Designing a minibinder against an AbiEii/AbiGii family nucleotidyl transferase

An arginine with acidic neighbours stands out on our target, a nucleotidyl transferase of the AbiEii/AbiGii toxin family. The rest of the site mixes acidic loop residues, polar helical surface and exposed phenylalanines.

Target sequence: MDKAKVDKILRELSQNIGGDWVLLGGTLVQLQYNGERATEDIDLAFIKHPSLSKDATQNQLFQFTLKHLGMGPEFINLSVEFFLHRFAGWEAELILLQTGPKGRIFRPSLSLFCALKAERGSELDANDVLSAIRNESATNLDYSKIKKWLPPEKQVWLEQLVQKASK

Starting binder, 85 residues: MSILEILQIIKPYLYIFIYFVRELLDDVREEKKKAKKNGDDDDEVEEKEAIIKILKEIIKVLSILAYFVFQLIFKLEEIEEEISQ

Here is the predicted structure of the unmutated complex.
């Protein structure tokens, strides 16, 4: 799935599904950080809806996926929400990505994105962080928040990637 | 324990499990990419492709289950709201 198709699907989402959502995962890396890895699904986390419950809004997303996109329920992955809510103050780290008639799609700040990747800290996560830092700049990292969110060994992991990105 | 309570307990564990299977899928995709780049033999690349196919099917089944769980929760909450009217 290429960048243009991801962008089109996100526009259709914000046109047809209400509420506020956060884009994460491989589609975010491809869209914002010029990542080369292929993506076959979209990672979204629910934030809020002005009038519908979380469950009702997520059900509308499933119906949109099945009926409008013609894709299976595996196409839009909601599991990342659990890990997002673990970072205190995460709501303030959201940056508006796309506005439609019904909904809004956000992305994480560089700090929140790197913290999410550092939780697992795999080689794939390291490559995603390098791509993000090289495209957005290490000066956008809020080290006071990273210090609060991550244990020391994960802070070292991130610092090594910041140094690597400067080469 | 009510059916709704059971479903609300299952929901977060189902999402955590889907997350870990997707992370494993991404790791195996990178291993396959490295094996091809390093010129590793065709048997190793084929083995990783087979694992990728299995993980995709597991994710599909789990995602269908998650969809069903959401449908049940939504319907049960709707029924409870109507009764309280």

All the structures and binding effects here are predicted by computation, and none is measured at the bench.

That arginine is the target's R120. The binder's first helix passes it and also meets target F82, F83, E40 and D41, while the second helix lies along the target from D55 to E74. Each trial edits the incumbent, the best design so far, and is compared with it.

Trial 1. Where does E23->H belong: stronger binder, weaker binder, or no change? Result: a stronger binder in the prediction, and the new incumbent. On the binder's first helix, E23 forms a salt bridge and a backbone hydrogen bond with target R120, but sits near the negative target D125. Histidine keeps only the packing against R120, and binder D26 takes over the salt bridge. The gain plausibly comes from easing repulsion while the arginine stays paired.

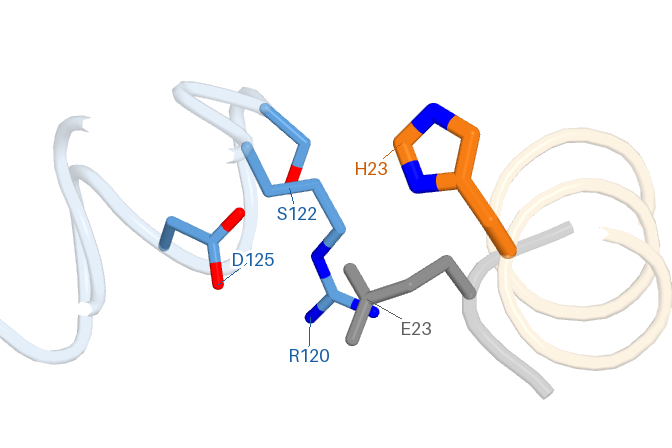
E23->H beside target R120, S122 and D125, with the old side chain gray, the new one orange and target residues blue. Only one of the repeated predictions is pictured each time, with dashes for its possible hydrogen bonds; the text goes by what most predictions agree on, which may be fewer bonds.

Trial 2. Does D26->F raise, lower or preserve binding? Result: it lowers predicted binding sharply, and the incumbent stays. Binder D26, on the first helix, pairs with target R120 and rests against target L124. With phenylalanine there, the binder cannot be placed reliably on the target, so we have no new contacts to explain the loss.

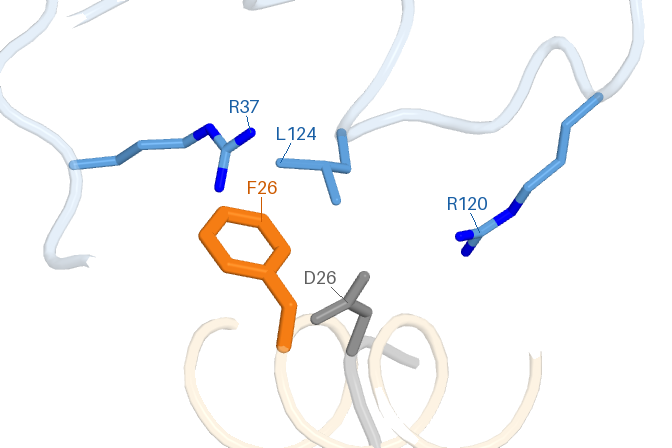
D26->F with target R37, R120 and L124.

Trial 3. What is your view: does Y67->N make the binder stick better? Result: no, modelled binding is worse, and the edit is dropped. From the binder's second helix, Y67 lies across a hydrophobic patch formed by target F62, L66 and P73. Asparagine touches only P73, and is probably too short and polar to cover this surface.

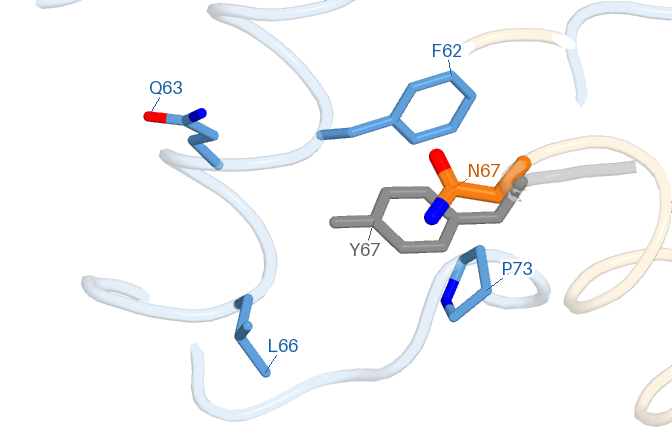
Y67->N with target F62, Q63, L66 and P73.

Trial 4. Does E30->F cost us anything in binding? Result: no, it brings a large predicted gain and is carried forward. On the binder's first helix, E30 holds a negative charge close to target E123. Phenylalanine removes that charge and settles against target E123, L124 and N127, while binder D27 gains a hydrogen bond to target S122. Exchanging repulsion for broad packing likely explains the gain, which comes even though binder D26 lets go of target R120 and L124.

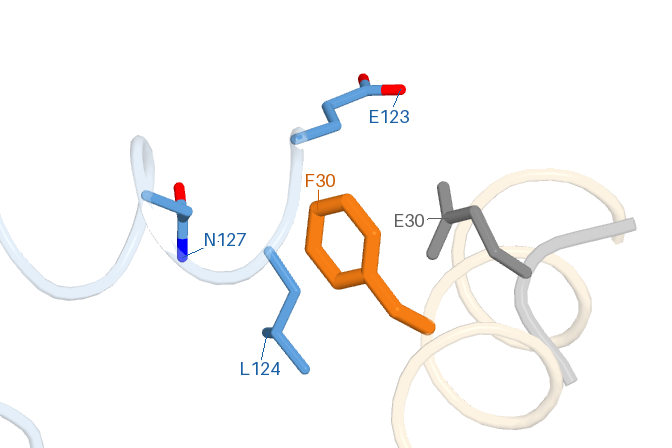
E30->F with target E123, L124 and N127.

Trial 5. Suppose F30->R were present: would this be a poorer binder? Result: yes, a far poorer one by prediction, so F30 stays. The arginine still lies against target E123 and L124, and even forms a salt bridge with E123. However, it misses target N127, and binder D27 loses its hydrogen bond to target S122. This spot appears to value the fit of a flat, nonpolar ring above a complementary charge.

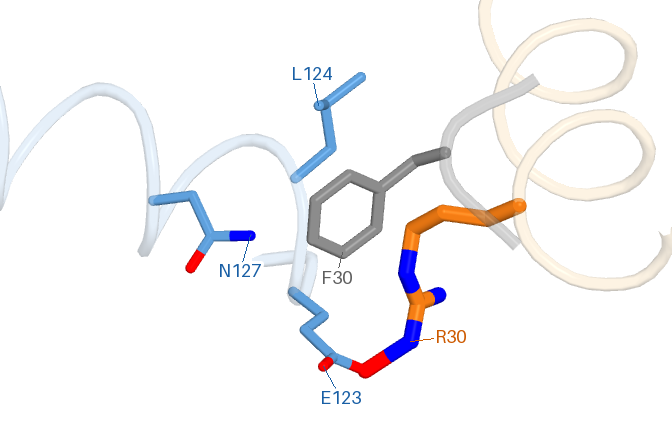
F30->R with target E123, L124 and N127.

Trial 6. How would you sort Y19->A/H23->Q/D41->P: stronger, weaker or unchanged? Result: weaker, as computed, and none of the edits is kept. On the binder's first helix, Y19 touches target S79 and F83, whereas alanine reaches only F83. Binder Q23 stays against target R120, adding a backbone hydrogen bond to it and contact with target F83. The binder's own position 41 lies in a loop, with no lasting target contact before or after. Losing the tyrosine's bulk is a reasonable suspect, but this trial cannot separate the edits.

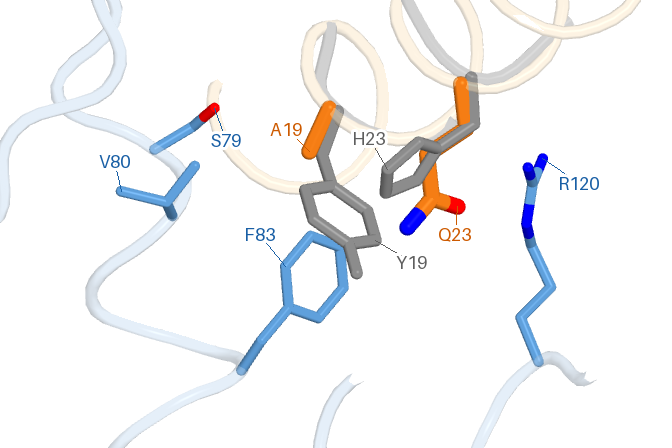
Y19->A/H23->Q with target S79, V80, F83 and R120.

Trial 7. Is binding raised, lowered or preserved by R22->K/F70->L/F74->L? Result: predicted binding is raised, and this becomes the incumbent. On the first helix, binder R22 pairs with target D41 and touches target N77 and the backbone of target E74. Lysine instead pairs with both D41 and D43 in that acidic target loop. On the second helix, binder L70 keeps the phenylalanine's partners, target D55, Q58, N59 and F62, while binder L74 keeps target D55 and N59 but gives up A56. Better charge pairing or an easier fit of the leucines may help, though no single edit can take the credit.

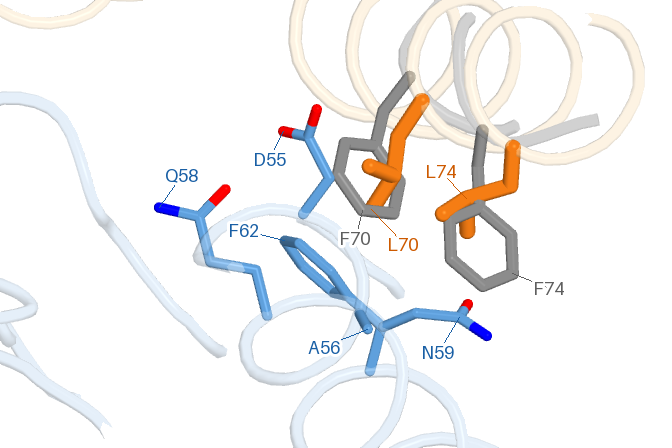
F70->L/F74->L with target D55, A56, Q58, N59 and F62.

Trial 8. Would you expect Y15->M to make the binder hold on better? Result: no, computed binding is worse, and Y15 stays. Both side chains reach from the first helix to target L78, S79 and F82, and methionine adds a backbone hydrogen bond to S79. Next door, binder I16 loses touch with target F83. The contacts do not clearly explain the decline, although tyrosine may fill this surface better than a flexible chain does.

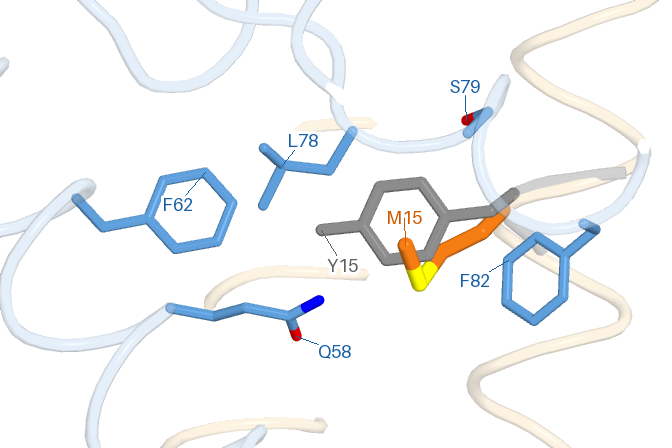
Y15->M with target Q58, F62, L78, S79 and F82.

Trial 9. Do we pay anything in binding for K11->Y/Y15->M/Y19->A? Result: yes, binding is predicted to fall, and the incumbent stands. These edits all lie on the binder's first helix. Y11 keeps the lysine's hydrogen bond to target Q58 but cannot replace its salt bridge with target D55. Binder M15 loses target F82, and binder A19 loses target S79 and V80. Thinner hydrophobic cover and the missing charge pair could both contribute, and the methionine is already unfavorable alone.

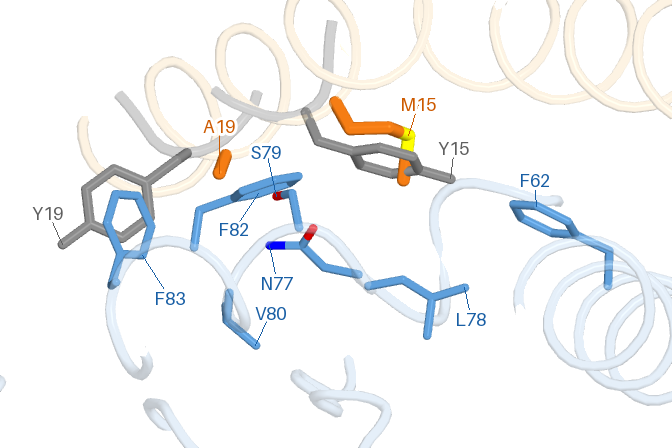
Y15->M/Y19->A with target residues including L78, S79, V80, F82 and F83.

Trial 10. If K22->L/R29->Y/K34->L were present, would the binder be poorer? Result: yes, it is modelled as poorer, and the edits are discarded. Along the binder's first helix, K22 pairs with target D41 and D43, R29 with target E40, and K34 with target E123. Afterwards, L22 rests on target N77, Y29 hydrogen bonds to target E40, and L34 only grazes target E123. These acidic partners seem to favor positive side chains, though we cannot tell which salt bridge matters most.

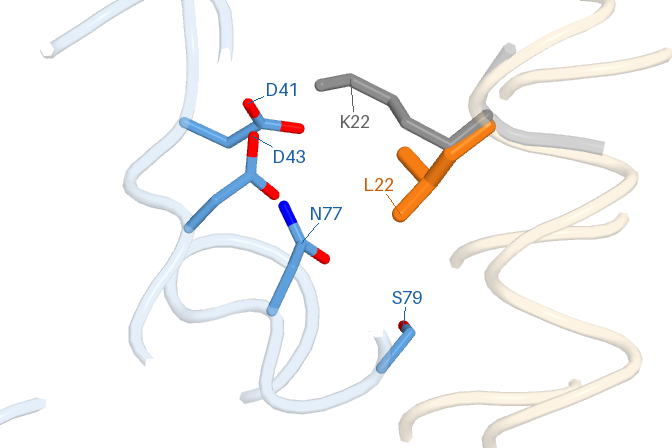
K22->L with target D41, D43, N77 and S79.

Trial 11. Which bin takes Y15->F/Q71->E/I73->T: stronger, weaker or no change? Result: a much weaker binder in the prediction, so the incumbent remains. Binder F15 keeps target L78 and S79 but loses F82. On the second helix, binder Q71 hydrogen bonds to target N59, while glutamate turns to target Q63. Binder position 73 merely brushes target D55 either way. Elsewhere, binder K11 loses target Q58 and binder Y67 loses target P73, suggesting a wider disturbance that we cannot assign to one edit.

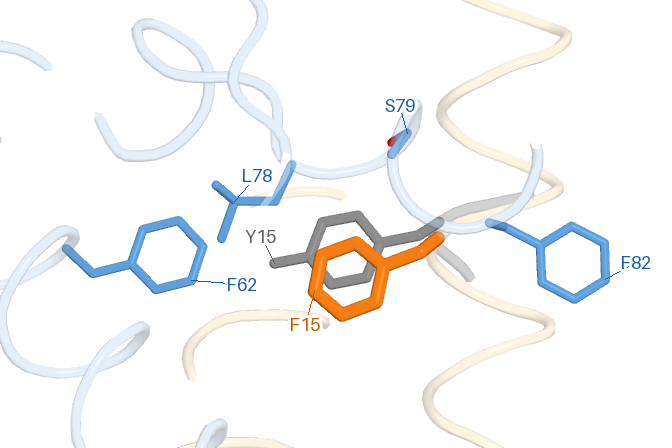
Y15->F with target F62, L78, S79 and F82.

Trial 12. Will L74->A raise, lower or preserve binding? Result: it lowers modelled binding, and the leucine stays. On the second helix, binder L74 lies against target D55 and N59, while alanine reaches only N59. On the first helix, binder I16 and F20 also lose target F83, and binder Y19 loses target V80. Bulk at position 74 may therefore help seat the whole binder.

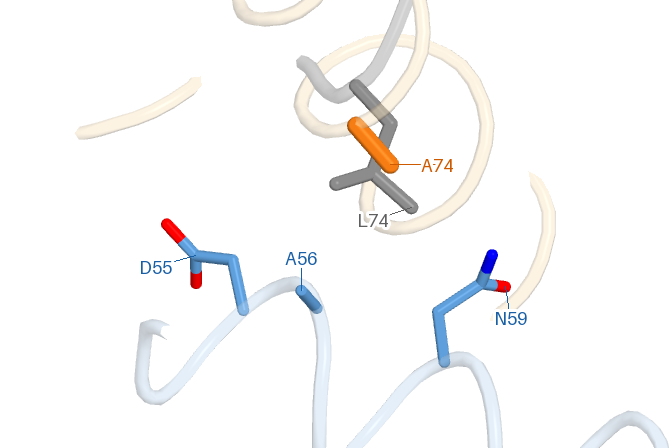
L74->A with target D55, A56 and N59.

Trial 13. In your judgement, does E47->A make the binder stick better? Result: no, predicted binding stays roughly where it was, and the edit is not kept. Neither side chain at this second-helix position makes lasting contact with the target, so the interface presumably has little to gain or lose.

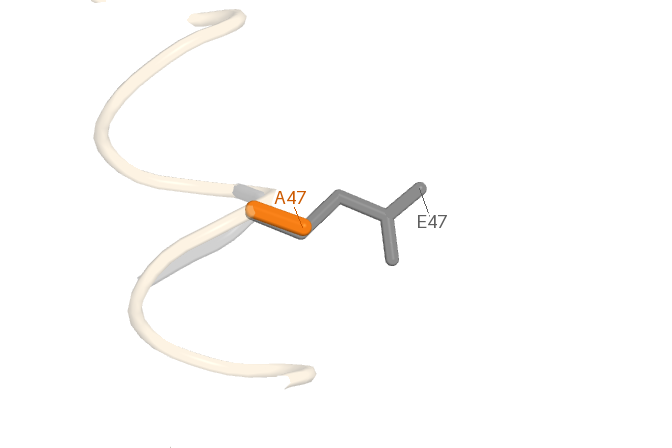
E47->A, with no target residue near enough to draw.

Trial 14. Does L65->Q cost us any binding? Result: no, computed binding holds, and the incumbent is unchanged. This second-helix position has no consistent target partner as leucine or glutamine, which probably explains why the added polarity matters little.

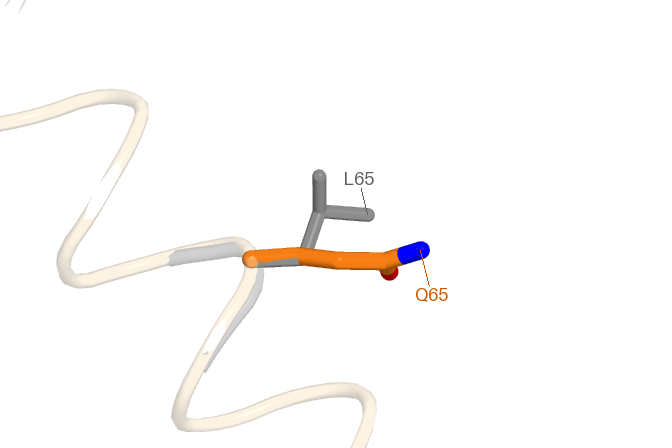
L65->Q, with no target residue within drawing range.

Trial 15. Suppose we had K53->D: would the binder be poorer? Result: no, it is expected to be about as good, and the incumbent stays. Neither residue steadily engages the target from this spot on the second helix, so even a charge reversal appears to be tolerated.

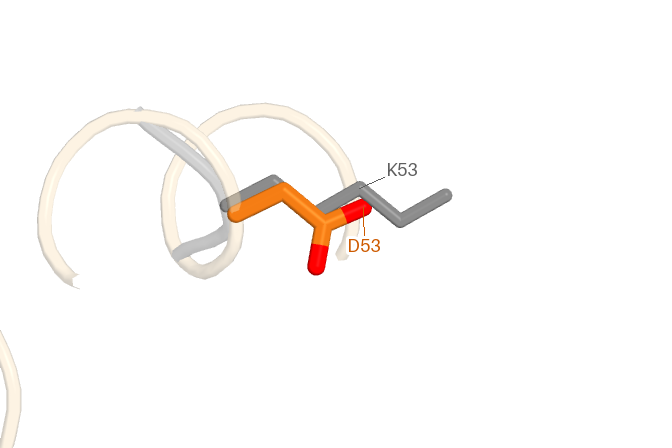
K53->D, with no target residue close enough to show.

Trial 16. Where would you place E77->K: stronger, weaker or no change? Result: essentially no change in predicted binding, so the edit is left behind. Near the end of the second helix, binder E77 sits close to the like-charged target D55, and lysine turns that into a salt bridge. The contacts suggest a gain that does not appear. Perhaps water screens the charges here, or binder K11 already satisfies target D55.

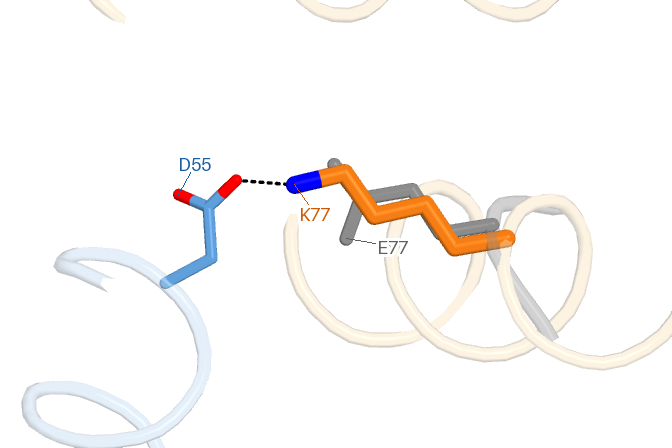
E77->K with target D55.

Trial 17. Does I18->V/S63->V/Y67->L raise, lower or preserve binding? Result: it lowers predicted binding, and the incumbent stands. On the first helix, binder I18 skims target N77, while valine meets target S79. On the second, binder V63 keeps the serine's contacts with target P73 and E74. Binder L67 retains target F62 and P73 but loses L66 and the hydrogen bond to target Q63. Reduced reach at position 67 would agree with the asparagine result, although the other edits may contribute.

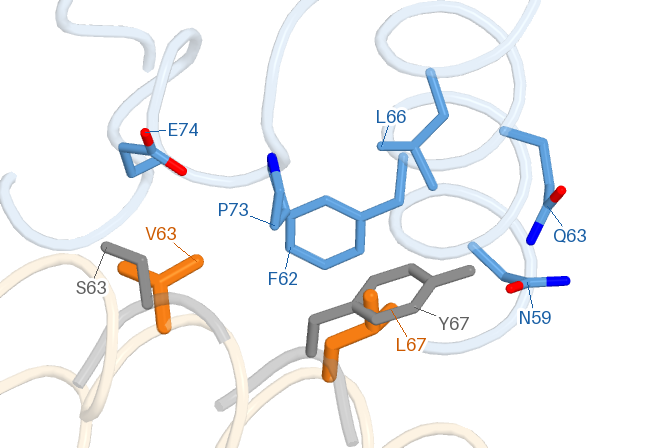
Y67->L/S63->V with target N59, F62, Q63, L66, P73 and E74.

The best design overall is the incumbent from trial 7, carrying R22->K/E23->H/E30->F/F70->L/F74->L. It is predicted to bind far better than the start, and its interface is modelled with confidence.

Final sequence: MSILEILQIIKPYLYIFIYFVKHLLDDVRFEKKKAKKNGDDDDEVEEKEAIIKILKEIIKVLSILAYFVLQLILKLEEIEEEISQ

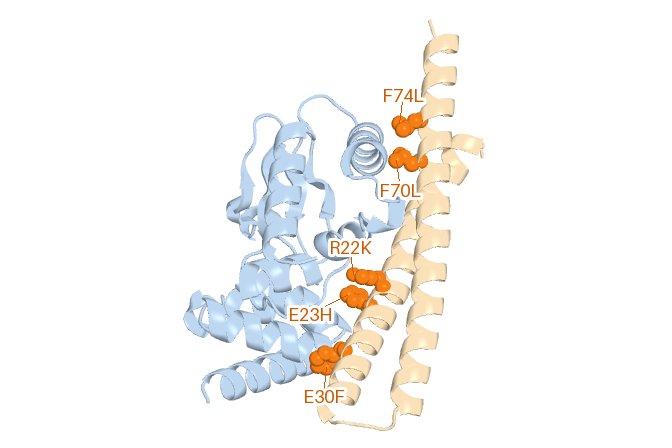
The whole final complex, with the target pale blue, the binder pale orange and side chains that differ from the start as orange spheres.

So what does this target want? Around its R120, the predictions favor removing the binder acids at 23 and 30. Phenylalanine at 30, against target E123, L124 and N127, gives the clearest gain, and histidine suits 23, while binder D27 still pairs with the arginine. They also favor, as a group, positive side chains at binder 22, 29 and 34, facing target D41 and D43, E40, and E123 respectively.

Elsewhere, the predictions favor large side chains. Binder Y15 and Y19, supported by I16 and F20, cover the target from L78 to F83, although Y19 is changed only alongside other edits. Binder Y67 spans target F62, L66 and P73. Leucines serve at binder 70 and 74, with K11 and Q71 supplying polar contacts nearby.

The predictions argue against shrinking binder 67 or cutting 74 to alanine, and against methionine at 15, phenylalanine at 26 or arginine at 30. They show little response to the edits away from the interface, and a new salt bridge alone is no guarantee of stronger predicted binding.